# Substitutions in a nanobody against a Bacteroidota immunity protein

The target is immunity protein 53 of a polymorphic toxin system from Bacteroidota, possibly a single domain of it.

Target sequence: MNWTPITFEELKIVISNGEHNMDQNLLDFWNKIKTVPKKWSEAEYGDEGNGFWVVARFKNLVVYYNDIEEGFNISEFKYEGEIQEYGAEQDELNFAIYKLVELKNYLFLS

Starting nanobody, numbered sequentially: QVQLVESGGGLVQAGGSLRLSCAASGLTLLLMTMAWFRRAPGKEREFVAAIIWVSGSTYYADSVKGRFTISRDHAKNTVSLQMNSLRPEDTAVYYCAATKSWDSGLISLEENYRYWGQGTRVTVSA

Predicted structure:
Amino acid sequence: MNWTPITFEELKIVISNGEHNMDQNLLDFWNKIKTVPKKWSEAEYGDEGNGFWVVARFKNLVVYYNDIEEGFNISEFKYEGEIQEYGAEQDELNFAIYKLVELKNYLFLS
Amino acid sequence: QVQLVESGGGLVQAGGSLRLSCAASGLTLLLMTMAWFRRAPGKEREFVAAIIWVSGSTYYADSVKGRFTISRDHAKNTVSLQMNSLRPEDTAVYYCAATKSWDSGLISLEENYRYWGQGTRVTVSA
Repeated sequence: MNWTPITFEELKIVISNGEHNMDQNLLDFWNKIKTVPKKWSEAEYGDEGNGFWVVARFKNLVVYYNDIEEGFNISEFKYEGEIQEYGAEQDELNFAIYKLVELKNYLFLS
Repeated sequence: QVQLVESGGGLVQAGGSLRLSCAASGLTLLLMTMAWFRRAPGKEREFVAAIIWVSGSTYYADSVKGRFTISRDHAKNTVSLQMNSLRPEDTAVYYCAATKSWDSGLISLEENYRYWGQGTRVTVSA
């Protein structure tokens, strides 16, 4: 197996590229919810890389980078440090944040 | 854990109507696309309709456009498929499905759906 986990330095580049694609509304929201990247465990596929990098938190949701599929994904969590749902989305960071903005707007209207 | 349970299938005459429902549970469904697929005897499962939950954007297979309407009800946490002007060719087992993808190019592809109901049978008689 030739795959290796993304490094923190490589992750910073991926995050920066996503930030450059954000309009001001997305960037403002991202800046409110972003966290210092930290690896959380994930039971389905996370063992090979000692977890996936979590980069943001909004309510009971986390945004993490799936470095196997090369994309940002969103999961609920019950216990900090544990990603509950594996996601195989290949979303750039700005699209993952857009999804959360749409969710925030939906919850406001309902 | 996501659970999808279909209801509303049955026997109906051609030209008639039926309404299918899919009861969904789980907080992450708010970020999902919900869809209906169908499998006729001896055929591969095919896409029917999809709705992105949060935005309400809808998508339909050409064969059902104008006859079928997908909708969601956030209060009941359900997705429905209103099927009008039914034809014998609509006879199939109908499946409710969910995916995390919001990409319109991917939501018609069954391999991108991670969660599936057990299906409800619809029979349209001549």

All structures and outcomes here are computed, with each verdict coming from a model's scoring of the predicted interface rather than from an experiment.

## Trial 1: W53Y

The starting nanobody is the first template, the design against which a substitution is judged. Its W53, in CDR2, lies against target Y106 and hydrogen bonds to it. With tyrosine, the design ranks about the same, and W53 stays. Y53 keeps the packing without the hydrogen bond, suggesting that aromatic contact matters more than the bond.

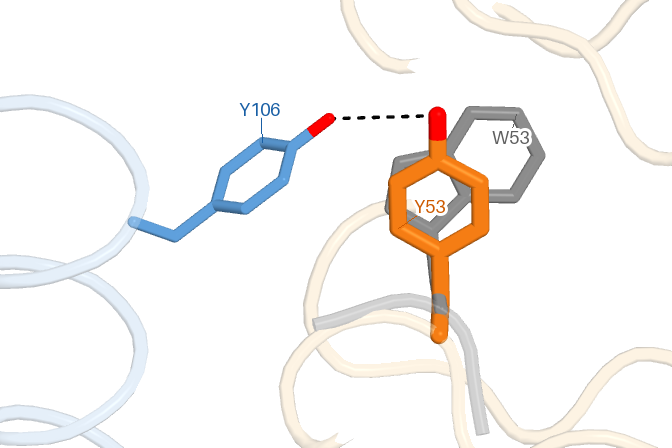
W53Y beside target Y106, with the old side chain gray, the new one orange and the target blue. In every panel, a dashed line is a polar contact in that particular model; a bond that most other predictions lack is treated as absent in the text.

## Trial 2: S101H

S101, in CDR3, only grazes target E89. Histidine is disfavored by the calculation and is discarded. H101 packs against E89 and hydrogen bonds to it, but binder L31 loses contact with target L103. Accommodating the ring may disturb nonpolar packing elsewhere.

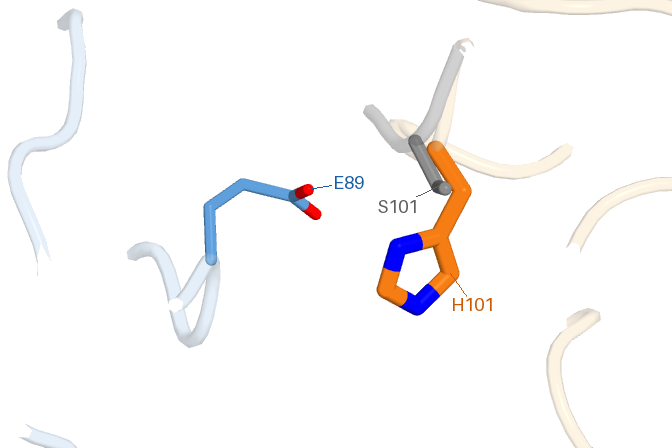
S101H beside target E89.

## Trial 3: V54F

V54, in CDR2, rests on E102, L103 and Y106 of a target helix. The phenylalanine variant ranks far lower, so valine stays. The model cannot place this binder with confidence, but a plausible inference is that the ring is too large for the site.

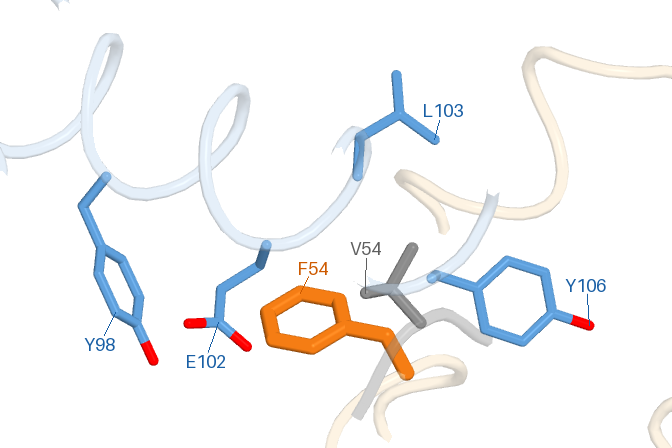
V54F with target Y98, E102, L103 and Y106.

## Trial 4: W102F

Binder W102, in CDR3, covers target F95, Y98, K99 and E102. Phenylalanine makes a far poorer predicted binder and is rejected. No reliable binding arrangement emerges. The smaller ring probably cannot span the helical surface that the indole covers.

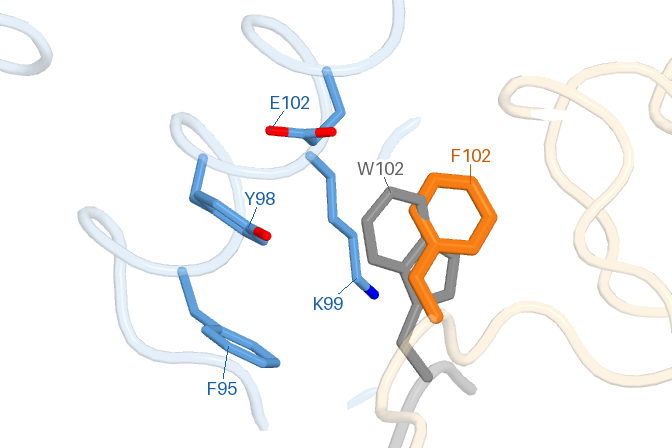
W102F with target F95, Y98, K99 and E102.

## Trial 5: W102D

Aspartate now replaces the same tryptophan over target F95, Y98, K99 and E102. This variant is far inferior by the score, and W102 remains. Its placement is also uncertain. Loss of the broad ring could explain both results, and a negative charge near target E102 may add repulsion.

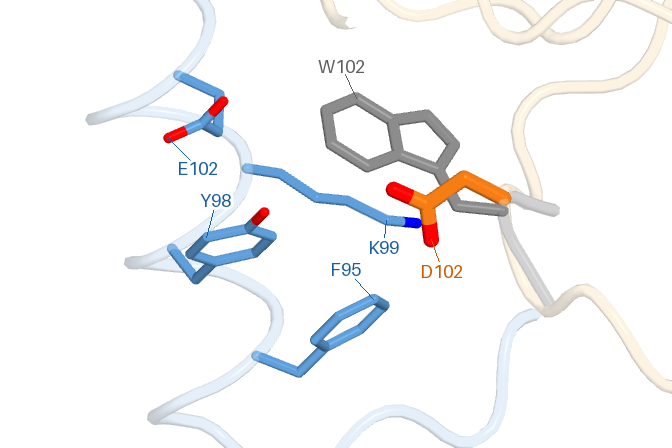
W102D laid onto the earlier design's pose, with target F95, Y98, K99 and E102.

## Trial 6: S101D

Binder S101, in marginal contact with target E89, becomes aspartate. The calculation strongly disfavors it, leaving the template unchanged. There is no dependable complex to inspect, although repulsion between the two carboxylates is a likely cause.

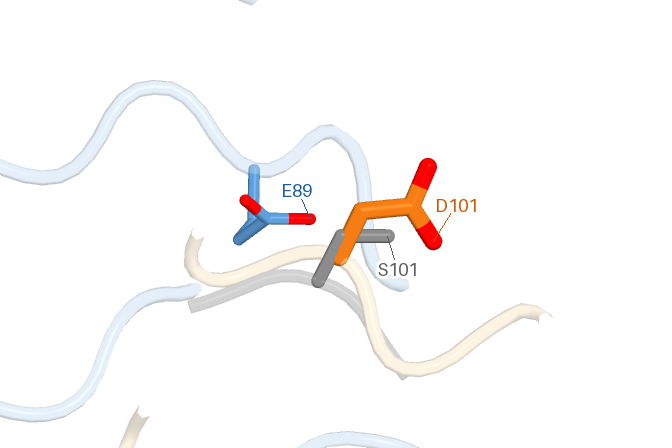
S101D beside target E89.

## Trial 7: S55R

S55, in CDR2, makes no consistent contact with the target. The arginine variant ranks higher and becomes the template. R55 hydrogen bonds to target Y98 and lies along target E102, with which it forms a salt bridge. The gain probably comes from a long, positive side chain reaching partners that serine cannot.

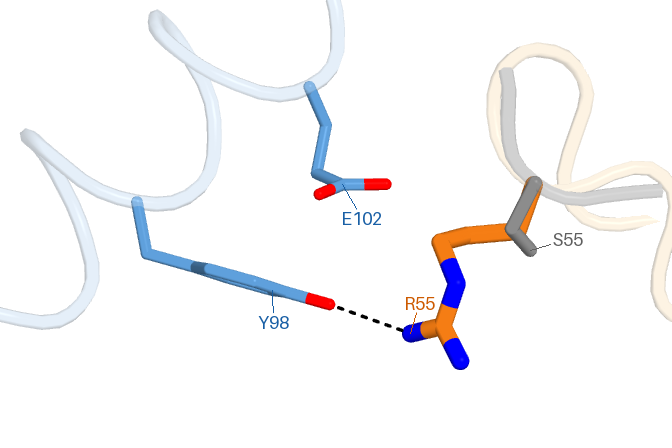
S55R with target Y98 and E102.

## Trial 8: K100M

K100, in CDR3, touches target E85 and E89, forms a salt bridge with E85 and hydrogen bonds to the backbone of target I74. Its own backbone bonds to target K99. Methionine is favored by the calculation and joins R55 in the template.

M100 keeps the E89 packing and the backbone bond while giving up lysine's other contacts, and binder L27 gains contact with target L61. Shielding a charged amine from water is costly, so lysine's polar bonds may not have repaid that cost. Methionine offers similar reach without the charge.

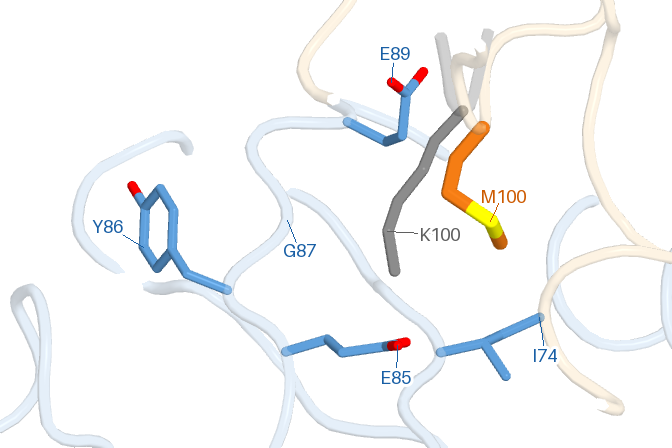
K100M with target I74, E85, Y86, G87 and E89.

## Trial 9: V54F

On the updated template, phenylalanine again replaces binder V54, which meets target E102, L103 and Y106. The result is a far poorer predicted binder and is dropped. F54 touches E102 and Y106 but misses L103. Its neighbors suffer too: W53 loses its bond and packing with target Y106, and R55 its packing with target E102. This supports the idea that extra bulk pushes CDR2 out of position.

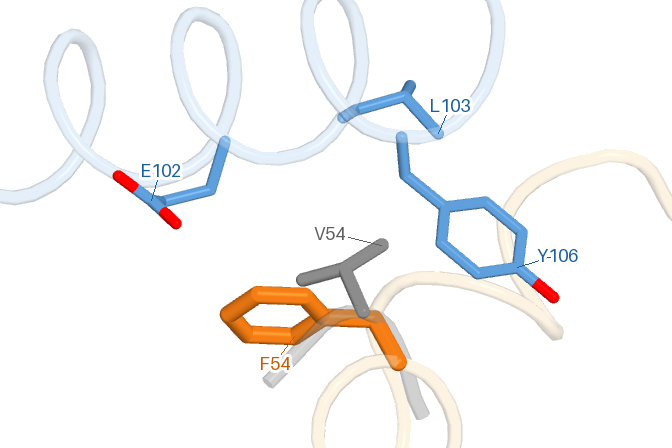
V54F with target E102, L103 and Y106.

## Trial 10: L31F

L31, in CDR1, sits among target I74, K99, L100 and L103. With phenylalanine the design ranks far lower, so leucine is retained. F31 keeps these partners and adds target L61, but binder R55 loses its packing and salt bridge with target E102. The larger side chain may shift the binder, gaining a local contact at the expense of another loop.

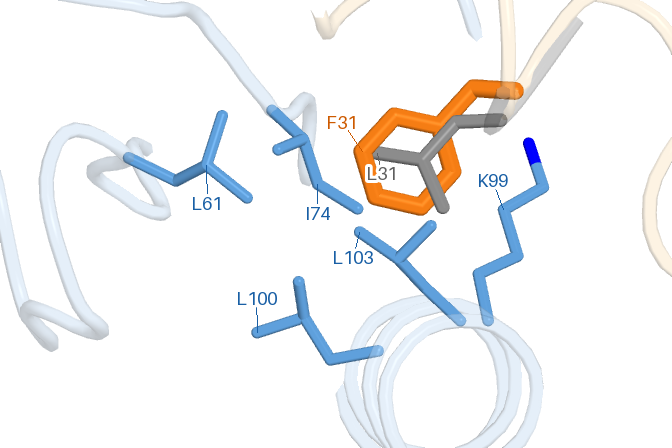
L31F with target L61, I74, K99, L100 and L103.

## Trial 11: S101N

Asparagine replaces binder S101, which scarcely reaches target E89. The ranking is essentially unchanged, and serine stays. N101 forms a hydrogen bond to E89, perhaps worth little more than the bonds to water it replaces.

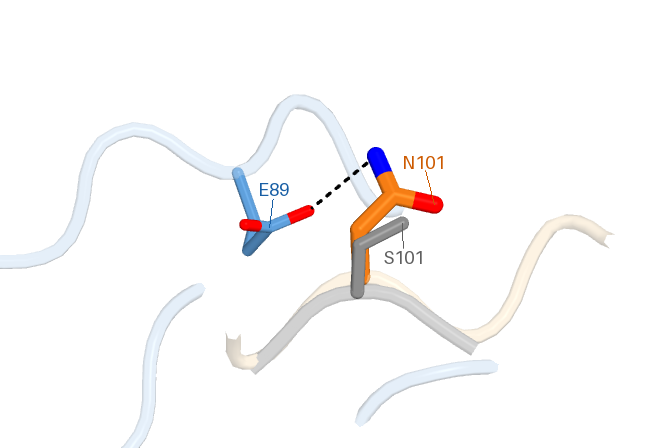
S101N beside target E89.

## Trial 12: T28N

T28, in CDR1, touches target E85 and hydrogen bonds to it. Asparagine is strongly disfavored and is not kept. N28 bonds to and packs against target E76 instead. Binder L27 loses its backbone bond to E76 and its contact with target L61, while binder L31 parts from target K99. The new pairing appears to unsettle the rest of CDR1.

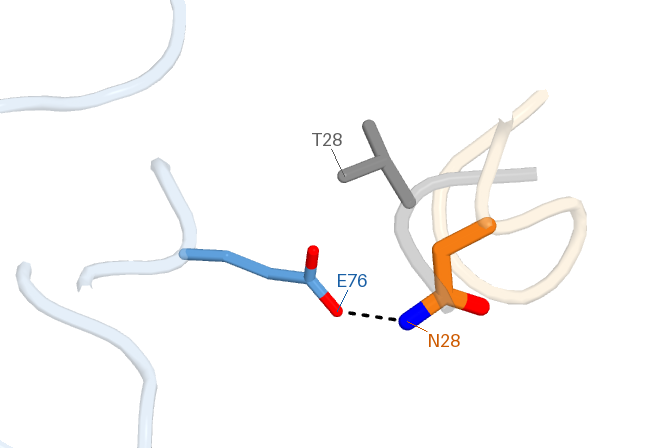
T28N beside target E76, with the old binder laid onto the new pose.

## Trial 13: Y115K

Y115, in CDR3, only brushes target E85. The lysine variant ranks level with the template, which stands. K115 forms a salt bridge with E85, but hydrogen bonds from binder T28 to E85 and from binder R114 to the target Y86 backbone disappear. Gain and losses may cancel.

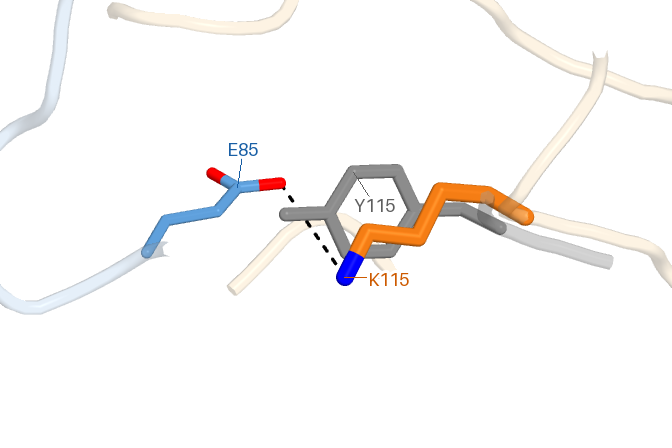
Y115K beside target E85.

## Trial 14: S101K

Binder S101, at the fringe of target E89, becomes lysine. The calculation shows no clear preference, so the template is unchanged. K101 makes a salt bridge with E89, whose benefit may be offset by desolvating and ordering a flexible side chain.

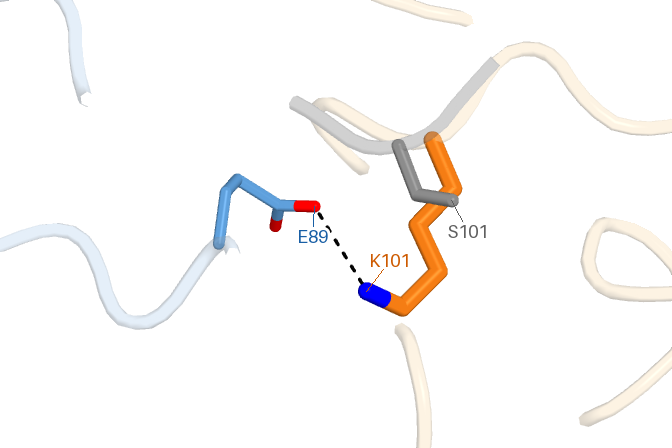
S101K beside target E89.

## Trial 15: T28I

Isoleucine replaces binder T28, removing the hydroxyl from a residue that touches and hydrogen bonds to target E85. The variant is superior by the score and becomes the template, with R55 and M100 retained.

I28 leaves E85 and settles against L61, I74, S75 and E76 on the target's strands. Binder L27 also gains target L103 and L107. Isoleucine keeps threonine's branched shape but is nonpolar, which probably lets CDR1 fit the hydrophobic patch between strands and helix.

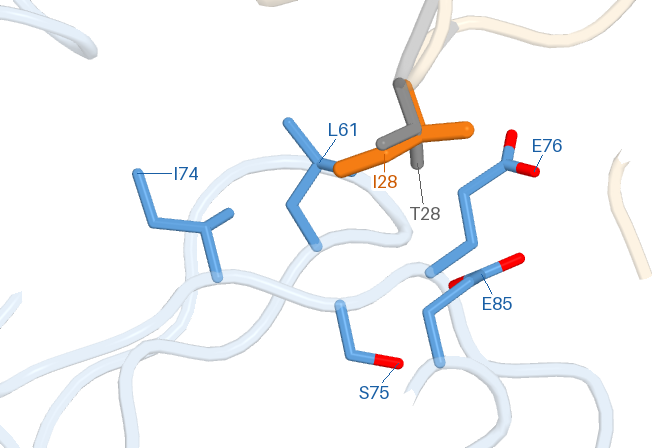
T28I with target L61, I74, S75, E76 and E85.

## Trial 16: L27I

Binder L27 contacts target K59, L61, L103 and L107, and its backbone bonds to target E76. Isoleucine gives a comparable predicted binder, and leucine stays. I27 packs against L61, E76 and L103, without the other interactions. Covering L61 and L103 with an aliphatic side chain may be sufficient.

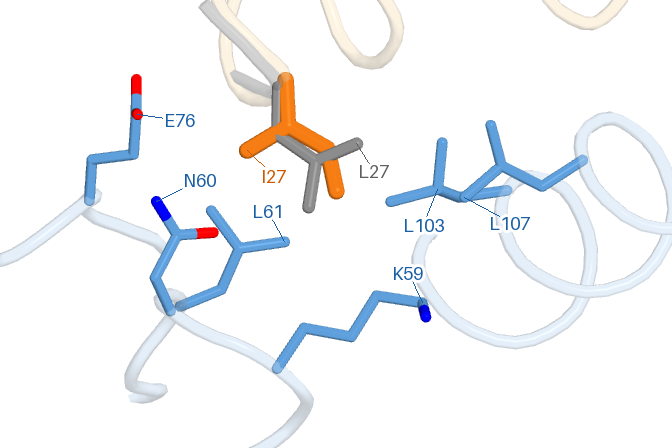
L27I with target K59, N60, L61, E76, L103 and L107.

## Trial 17: I28S

Serine replaces binder I28, which lies across target L61, I74, S75 and E76. The design ranks lower, so I28 remains. S28 touches E76, bonds to it through the backbone and restores a hydrogen bond to target E85. Elsewhere, binder H74 gains a bond to target Y106, and binder R114 packs against target Y86. These additions apparently cannot replace the packing lost at L61, I74 and S75.

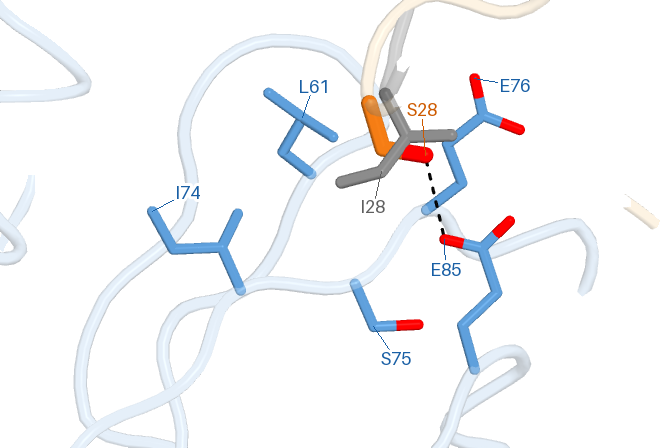
I28S with target L61, I74, S75, E76 and E85.

## Trial 18: R114K

R114, in CDR3, forms a salt bridge with target E44 and a hydrogen bond to the target Y86 backbone. Lysine is about equal by the score, and arginine is kept. K114 reproduces both interactions, suggesting that either long, positive side chain serves.

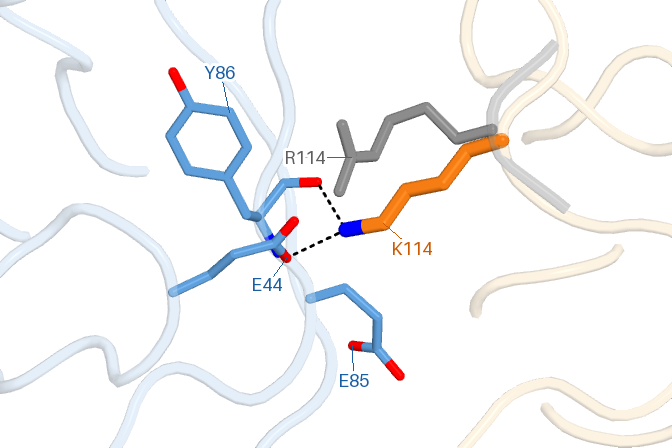
R114K with target E44, E85 and Y86.

## Trial 19: S101K

Lysine replaces binder S101 again, now on the template carrying I28, where serine still only skims target E89. The variant ranks about the same and is not adopted. The salt bridge to E89 returns and binder L31 gains target L100. The contacts alone do not explain why these additions bring no advantage.

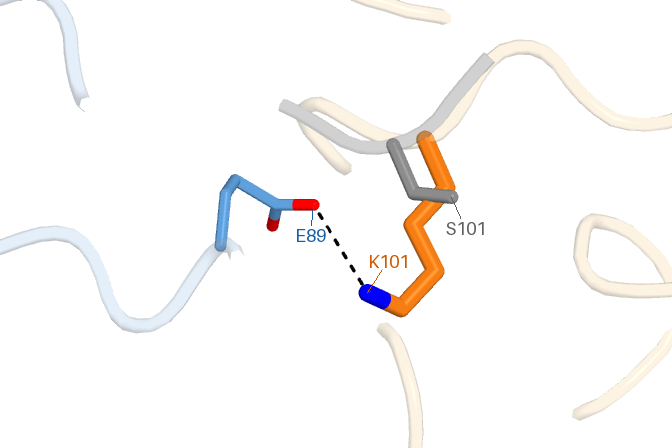
S101K with target E89.

## The resulting design

The best design carries T28I, S55R and K100M. It ranks far higher than the starting nanobody, and its interface is predicted with confidence.

Final sequence: QVQLVESGGGLVQAGGSLRLSCAASGLILLLMTMAWFRRAPGKEREFVAAIIWVRGSTYYADSVKGRFTISRDHAKNTVSLQMNSLRPEDTAVYYCAATMSWDSGLISLEENYRYWGQGTRVTVSA

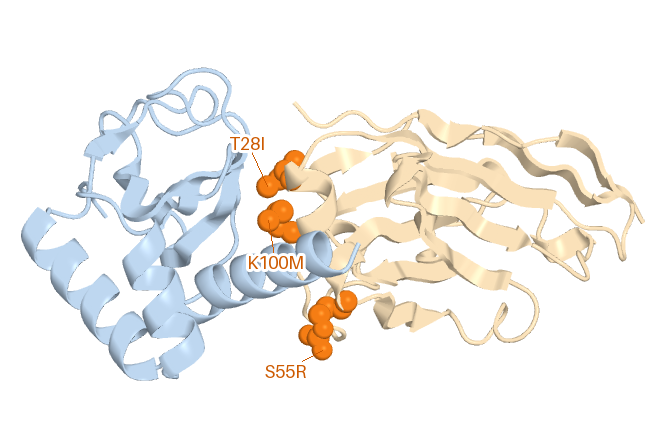
The whole final complex, with the target pale blue, the binder pale orange and side chains that differ from the start as orange spheres.

## What the predictions favor against this target

In CDR1, the predictions favor aliphatic side chains over target L61, I74 and L103: leucine or isoleucine at binder position 27, isoleucine at 28 and leucine at 31. Binder L30 and framework H74 also touch the helix at target Y106, but neither is varied.

Along that helix, the preferred binder has an aromatic residue at 53, a compact valine at 54, arginine at 55 to reach target Y98 and E102, and tryptophan at 102. Methionine is preferred to lysine at binder position 100, while either arginine or lysine at 114 pairs with target E44. New salt bridges from binder positions 101 and 115 bring no clear predicted gain.

The binder substitutions to avoid are phenylalanine at 31 or 54, smaller residues at 102, asparagine or serine at 28, and aspartate or histidine at 101. Overall, the predictions favor well-fitted nonpolar packing, and an added polar bond seldom improves the ranking, especially when existing contacts are displaced.